# Fitting a Minibinder to an RNA Phosphodiesterase

A loop histidine, with binder helices reaching toward it, marks our site on the RNA 2',3'-cyclic phosphodiesterase of a Clostridiaceae bacterium. Every structure and binding verdict here comes from computation, not measurement.

The target: MRLFTAILFNDEVKDKLEKIKNTVRAYAIKGNFTLKNNLHLTLVFLGEVEQCDVDSIVKALDKVEYNKFDMTLNRLGKFSRRDGDILWLGMDKENSDLARLRKLVYRELGKLGFHQDKFTPHITLGRRVVLKEDLDSIQTNEISTRVDRISLMLSERVDNVLTYTEIYSKNLH

The starting binder, 75 residues long: QLSNREIREILRLRLAGIRFFSPEDQRIFRRMVRRVEAGIDGEGLGDPEDPSYESILFLFEFAEEFFNRKWREVQ

The binder's second and third helices meet the target around its His115, while the loop between them reaches target Thr42 and Arg81. Each mutant is made from, and compared with, the best binder so far, which we call the template.

## Mutant 1

We change asparagine 4 to lysine and proline 48 to aspartate. Asn4 has no steady target contact; Pro48's backbone hydrogen-bonds to target Arg81. Does this mutant gain or lose affinity?

Result: It gains greatly in predicted affinity and becomes the template. Asp48 keeps the backbone bond, packs against target Phe79, Ile86 and Thr124, hydrogen-bonds to His122 and Thr124, and forms a salt bridge with Arg127. Lys4 finds no partner, so the gain probably comes from placing an acid among these polar and basic groups.

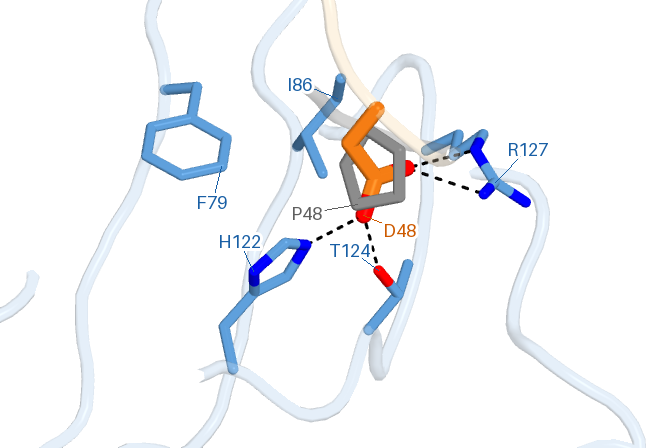
Proline 48 to aspartate (old side chain gray, new orange), with target Phe79, His122 and Arg127 in blue. In every panel, a dashed line is a polar contact in that particular model; the discussion ignores those that don't recur across predictions.

## Mutant 2

Take arginine 34 to histidine and aspartate 47 to threonine. Arg34 and Asp47 form salt bridges with target Glu50 and Arg127 respectively; Asp47 also hydrogen-bonds to target Thr42. Could you say whether this favours binding?

Result: No, it is predicted to be unfavourable. His34 loses contact, and Thr47 rests against target Gln116. The missing charge pairs are the likely cost.

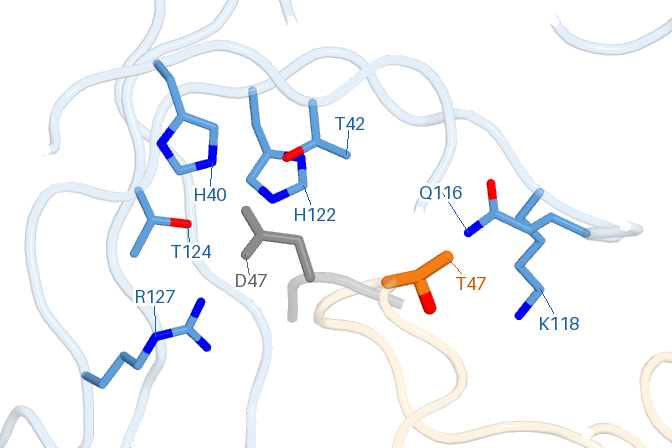
Aspartate 47 to threonine, with target Thr42, Gln116 and Arg127.

## Mutant 3

Consider arginine 34 to isoleucine, glycine 46 to isoleucine and phenylalanine 58 to threonine. Arg34 pairs with target Glu50, Gly46 grazes target Phe45 and Gln116, and Phe58 lies against target Gln116 and Asp117. Tighter or looser than the template?

Result: Looser, as modelled. Ile46 packs against target Phe4 and Phe45, but Ile34 loses contact and Thr58 keeps only target Asp117. The losses apparently outweigh the added hydrophobic packing.

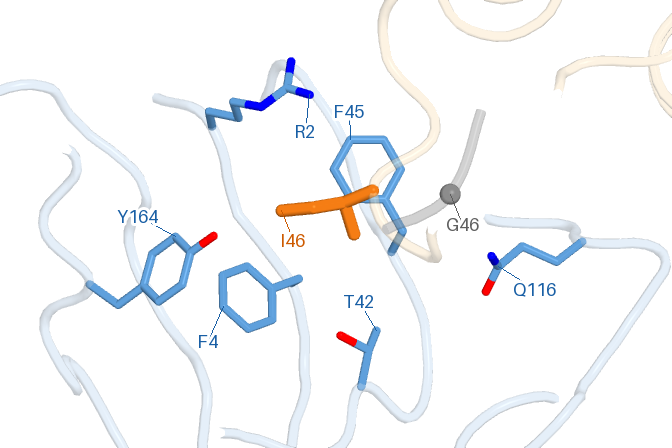
Glycine 46 to isoleucine, with target Phe4 and Phe45.

## Mutant 4

We change arginine 27 to tyrosine and glutamate 49 to asparagine. Arg27 brushes target Asp53; Glu49 sits near the similarly charged target Asp117. True or false: binding changes very little?

Result: False; predicted binding deteriorates. Tyr27 hydrogen-bonds to target Asp53, against which binder Arg31 stops packing, and Asn49 grazes target Arg81. Relieving repulsion would ordinarily help, so the contacts leave this decline unexplained.

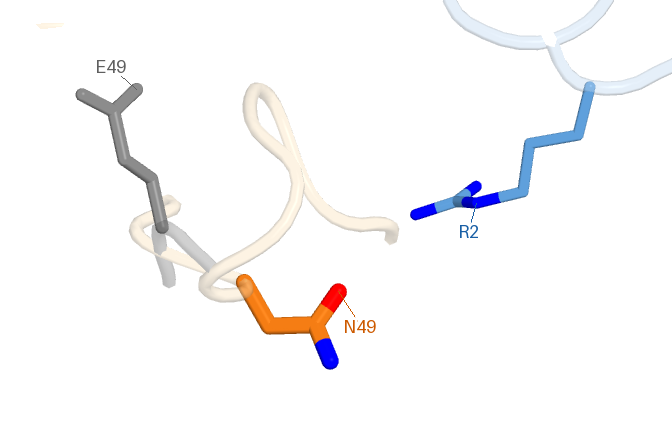
Glutamate 49 to asparagine, with target Arg2 and the old binder overlaid on the new pose.

## Mutant 5

Take leucine 45 to asparagine, aspartate 48 to glycine and glutamate 49 to asparagine. Leu45 skims target Phe45, Asp48 bonds to target His122, Thr124 and Arg127, and Glu49 neighbours target Asp117. Is this the better binder?

Result: No, it is predicted to be far worse. Asn45 leans on target Phe45 and Asn49 brushes target Arg81, while Gly48 retains only its backbone bond. Losing the aspartate's network probably matters most.

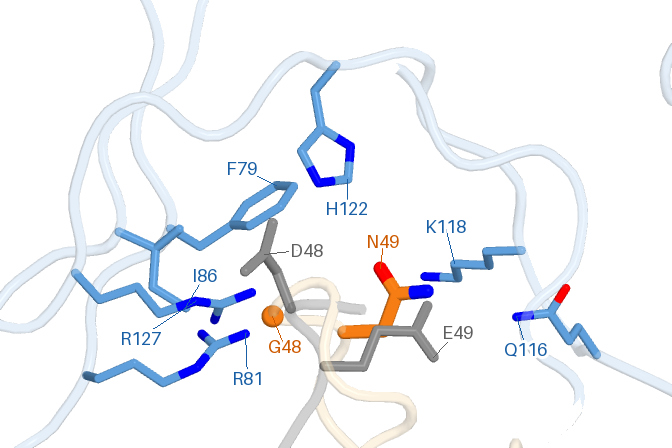
Aspartate 48 to glycine and glutamate 49 to asparagine, with target Arg81, His122 and Arg127.

## Mutant 6

Consider aspartate 47 to asparagine and aspartate 48 to lysine. Both aspartates pair with target Arg127. Would this disrupt binding?

Result: Yes, predicted binding weakens. Asn47 rests against target His122, Lys48 pairs with target Asp117, and binder Glu49 takes up target Arg127. These substitute salt bridges seem to compensate only partly.

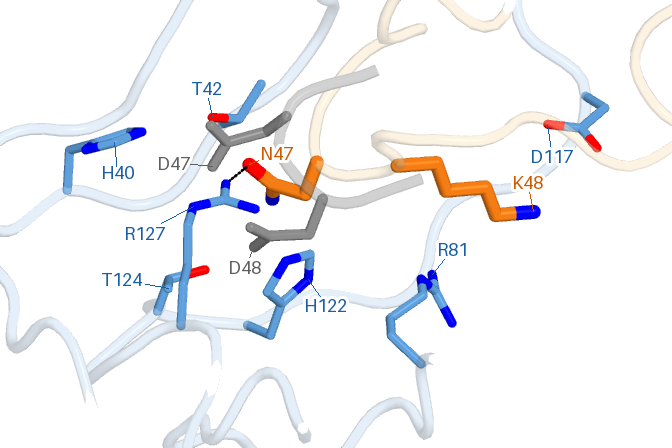
Aspartate 47 to asparagine and aspartate 48 to lysine, with target Asp117, His122 and Arg127.

## Mutant 7

We change isoleucine 28 to leucine and arginine 35 to serine. Ile28 packs against target Leu112; Arg35 hydrogen-bonds to the backbone of target His115. Is affinity gained or lost?

Result: Predicted affinity falls sharply. Leu28 keeps the packing, but Ser35 loses contact and binder Met32 leaves target Gly113. Serine is probably too short to reach the target's backbone.

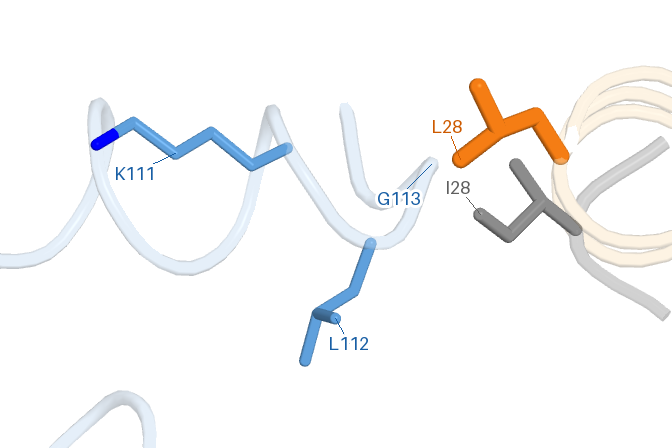
Isoleucine 28 to leucine, with target Lys111, Leu112 and Gly113.

## Mutant 8

Take leucine 45 to tyrosine and leucine 59 to methionine. Leu45 grazes target Phe45; Leu59 lies against target His115. Would you call this favourable?

Result: It is predicted to be about neutral, so the template stays. Tyr45 packs against target Phe45, while Met59 only skims target His115 and binder Asp48 loses target Phe79 and Arg81. Gains and losses may cancel.

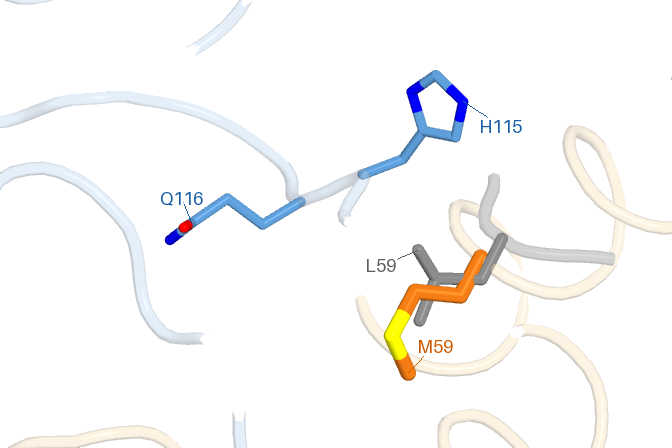
Leucine 59 to methionine, with target His115 and Gln116.

## Mutant 9

Consider arginine 35 to isoleucine, aspartate 47 to threonine and glutamate 49 to histidine. Arg35 bonds to target His115's backbone, Asp47 engages target Thr42 and Arg127, and Glu49 lies near target Asp117. Is the mutant tighter or looser?

Result: Looser, by prediction. Ile35 leans on target Phe114, Thr47 has no lasting contact, and His49 brushes target Arg81 and Lys118. Hydrophobic packing apparently cannot replace the lost polar bonds.

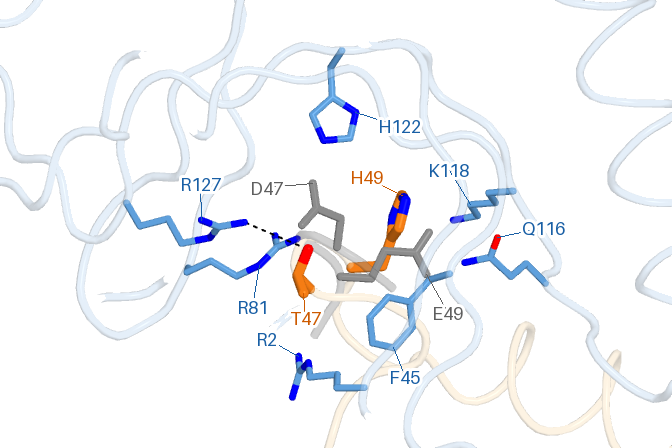
Aspartate 47 to threonine and glutamate 49 to histidine, with target Arg81, Lys118 and Arg127.

## Mutant 10

We change arginine 27 to alanine and phenylalanine 58 to aspartate. Arg27 grazes target Asp53; Phe58 covers target Gln116 and Asp117. True or false: binding hardly changes?

Result: False; computed binding worsens. Ala27 loses contact, and Asp58 presses its negative charge against target Asp117. The binder shifts and its Ser55 stops hydrogen-bonding to that aspartate, plausibly through repulsion.

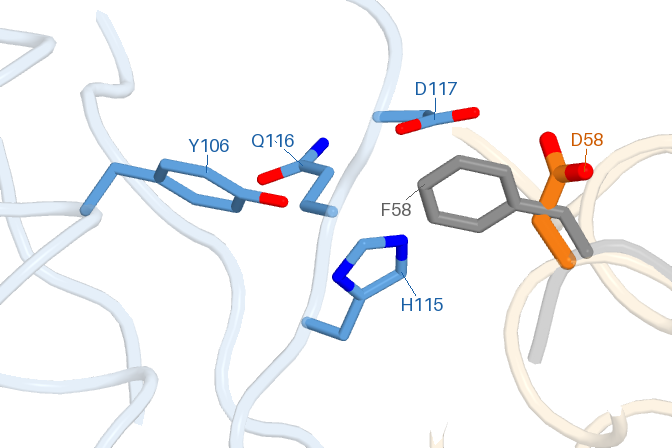
Phenylalanine 58 to aspartate, with target Gln116 and Asp117.

## Mutant 11

Take proline 51 to serine and phenylalanine 62 to methionine. Pro51 has no steady target contact; Phe62 packs against target His115. Is this the better binder?

Result: Yes, it is predicted to be far better and becomes the template. Ser51 finds no partner, and Met62 still meets target His115, as binder Phe58 now does. Binder Arg35 adds target Leu46 and Phe114, but it does that in poorer mutants too. A freer loop or a more adaptable side chain may help; the contacts alone do not explain so large a gain.

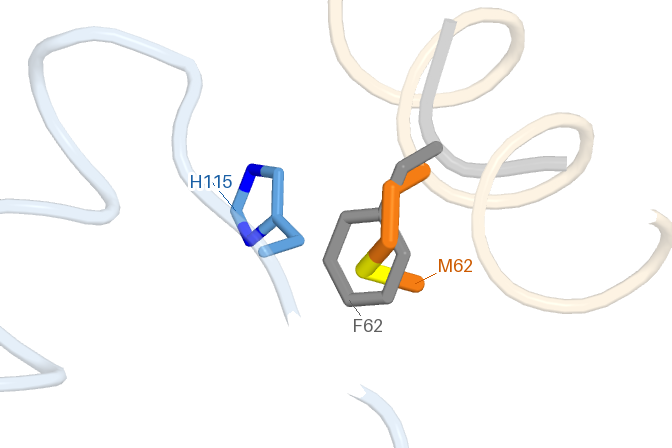
Phenylalanine 62 to methionine, with target His115.

## Mutant 12

Consider isoleucine 28 to phenylalanine, arginine 34 to glutamine and aspartate 50 to glutamate. Ile28 rests on target Leu112, Arg34 pairs with target Glu50, and Asp50 skims target Arg81. Would binding be disrupted?

Result: Yes, predicted binding suffers severely. The binder cannot be placed reliably, so there are no contacts to interpret. Crowding by the ring and a lost salt bridge are only possibilities.

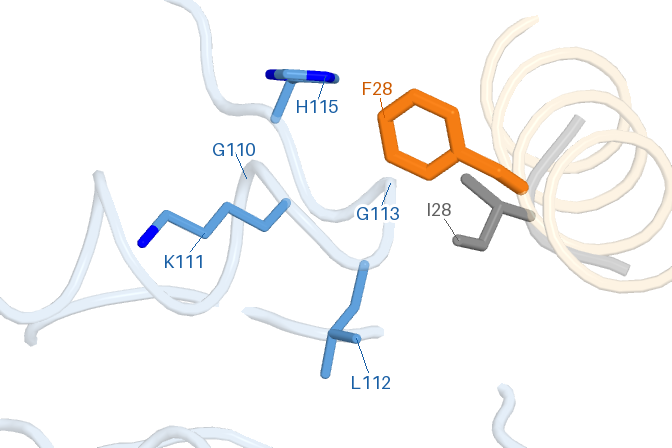
Isoleucine 28 to phenylalanine, with target Lys111, Leu112 and Gly113.

## Mutant 13

We change arginine 35 to glutamate and glutamate 49 to isoleucine. Arg35 bonds to the target backbone at Leu46 and His115 and lies against Phe114; Glu49 grazes target Arg81. Does affinity rise or fall?

Result: Predicted affinity falls steeply. Glu35 merely brushes target Gly47 and Glu48, Ile49 meets target Gln116, and binder Asp47 and Asp48 shed contacts. Glutamate cannot donate hydrogen bonds to backbone carbonyls, a likely cause.

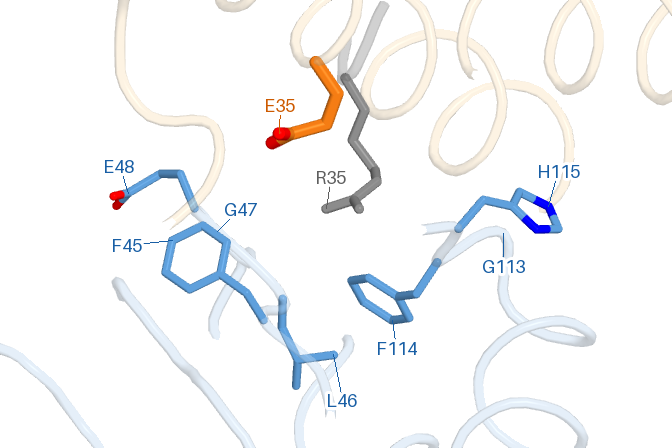
Arginine 35 to glutamate, with target Leu46, Phe114 and His115.

## Mutant 14

Take arginine 27 to tyrosine and arginine 34 to lysine. In this template they form salt bridges with target Asp53 and Glu50 respectively. Could this be favourable?

Result: No, the prediction is unfavourable. Tyr27 packs against and hydrogen-bonds to target Asp53, while Lys34 scarcely reaches target Glu50. Weaker charge pairing probably accounts for the decline.

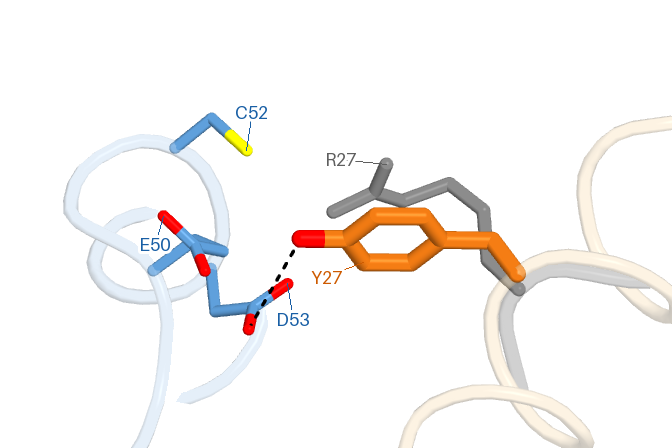
Arginine 27 to tyrosine, with target Glu50, Cys52 and Asp53.

## Mutant 15

Consider glycine 39 to histidine, glycine 44 to aspartate and aspartate 50 to glutamate. Gly39 has no steady target contact, Gly44 skims target Phe45, and Asp50 brushes target Arg81. Tighter or looser?

Result: Tighter, as modelled, and this becomes the template. Asp44 forms a salt bridge with target Arg2 and hydrogen-bonds to target Glu48's backbone; binder His39 and Glu50 add no contacts. Binder Asp47 takes over target Arg81, Ile86 and Thr124 from its neighbour Asp48. The new charge pair is the likeliest contributor, though no mutant isolates it.

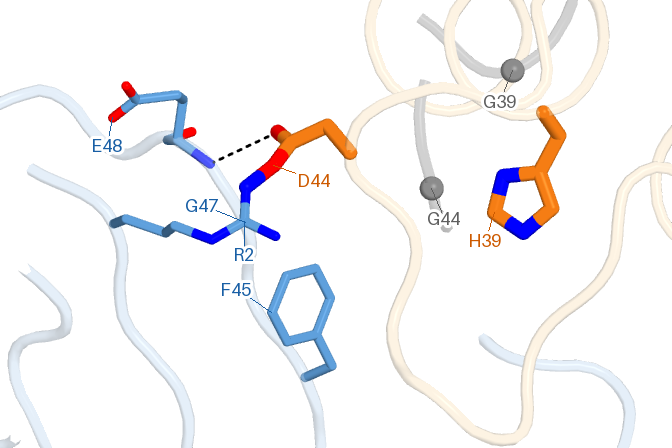
Glycine 44 to aspartate and glycine 39 to histidine, with target Arg2, Phe45 and Glu48.

## What the target wants

The best design carries the changes of mutants 1, 11 and 15 and is predicted to bind far better than the start, with a confidently modelled interface.

Its sequence: QLSKREIREILRLRLAGIRFFSPEDQRIFRRMVRRVEAHIDGEDLGDDEESSYESILFLFEMAEEFFNRKWREVQ

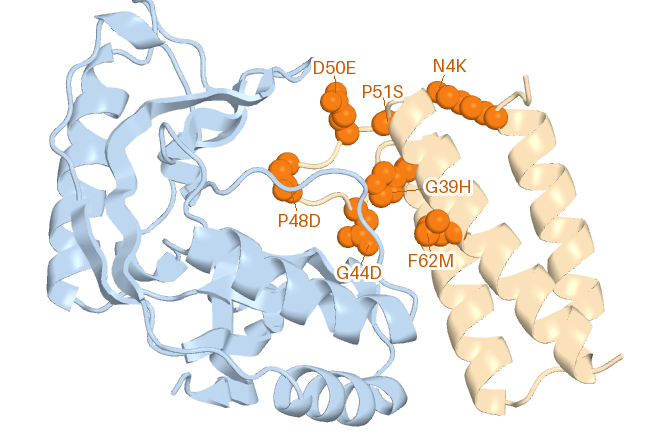
The final complex, target pale blue and binder pale orange, with side chains that differ from the start as orange spheres.

The predictions favour an acidic binder loop: Asp44 facing target Arg2, and Asp47 and Asp48 around target His122, Thr124 and Arg127. On the second helix they favour arginines, at 27 and 31 for target Asp53 and especially at 35 for the target's backbone. Arg34 seems worth keeping, although its salt bridge is absent from the final model. Nonpolar side chains complete the interface: Ile28 and Met32 against target Leu112 and Gly113, and Phe58, Leu59 and Met62 along target His115 to Asp117.

They disfavour removing the aspartates at binder positions 47 and 48, replacing Arg35, or putting an acid at 58. Because the changes always come in groups, each of these preferences remains an inference.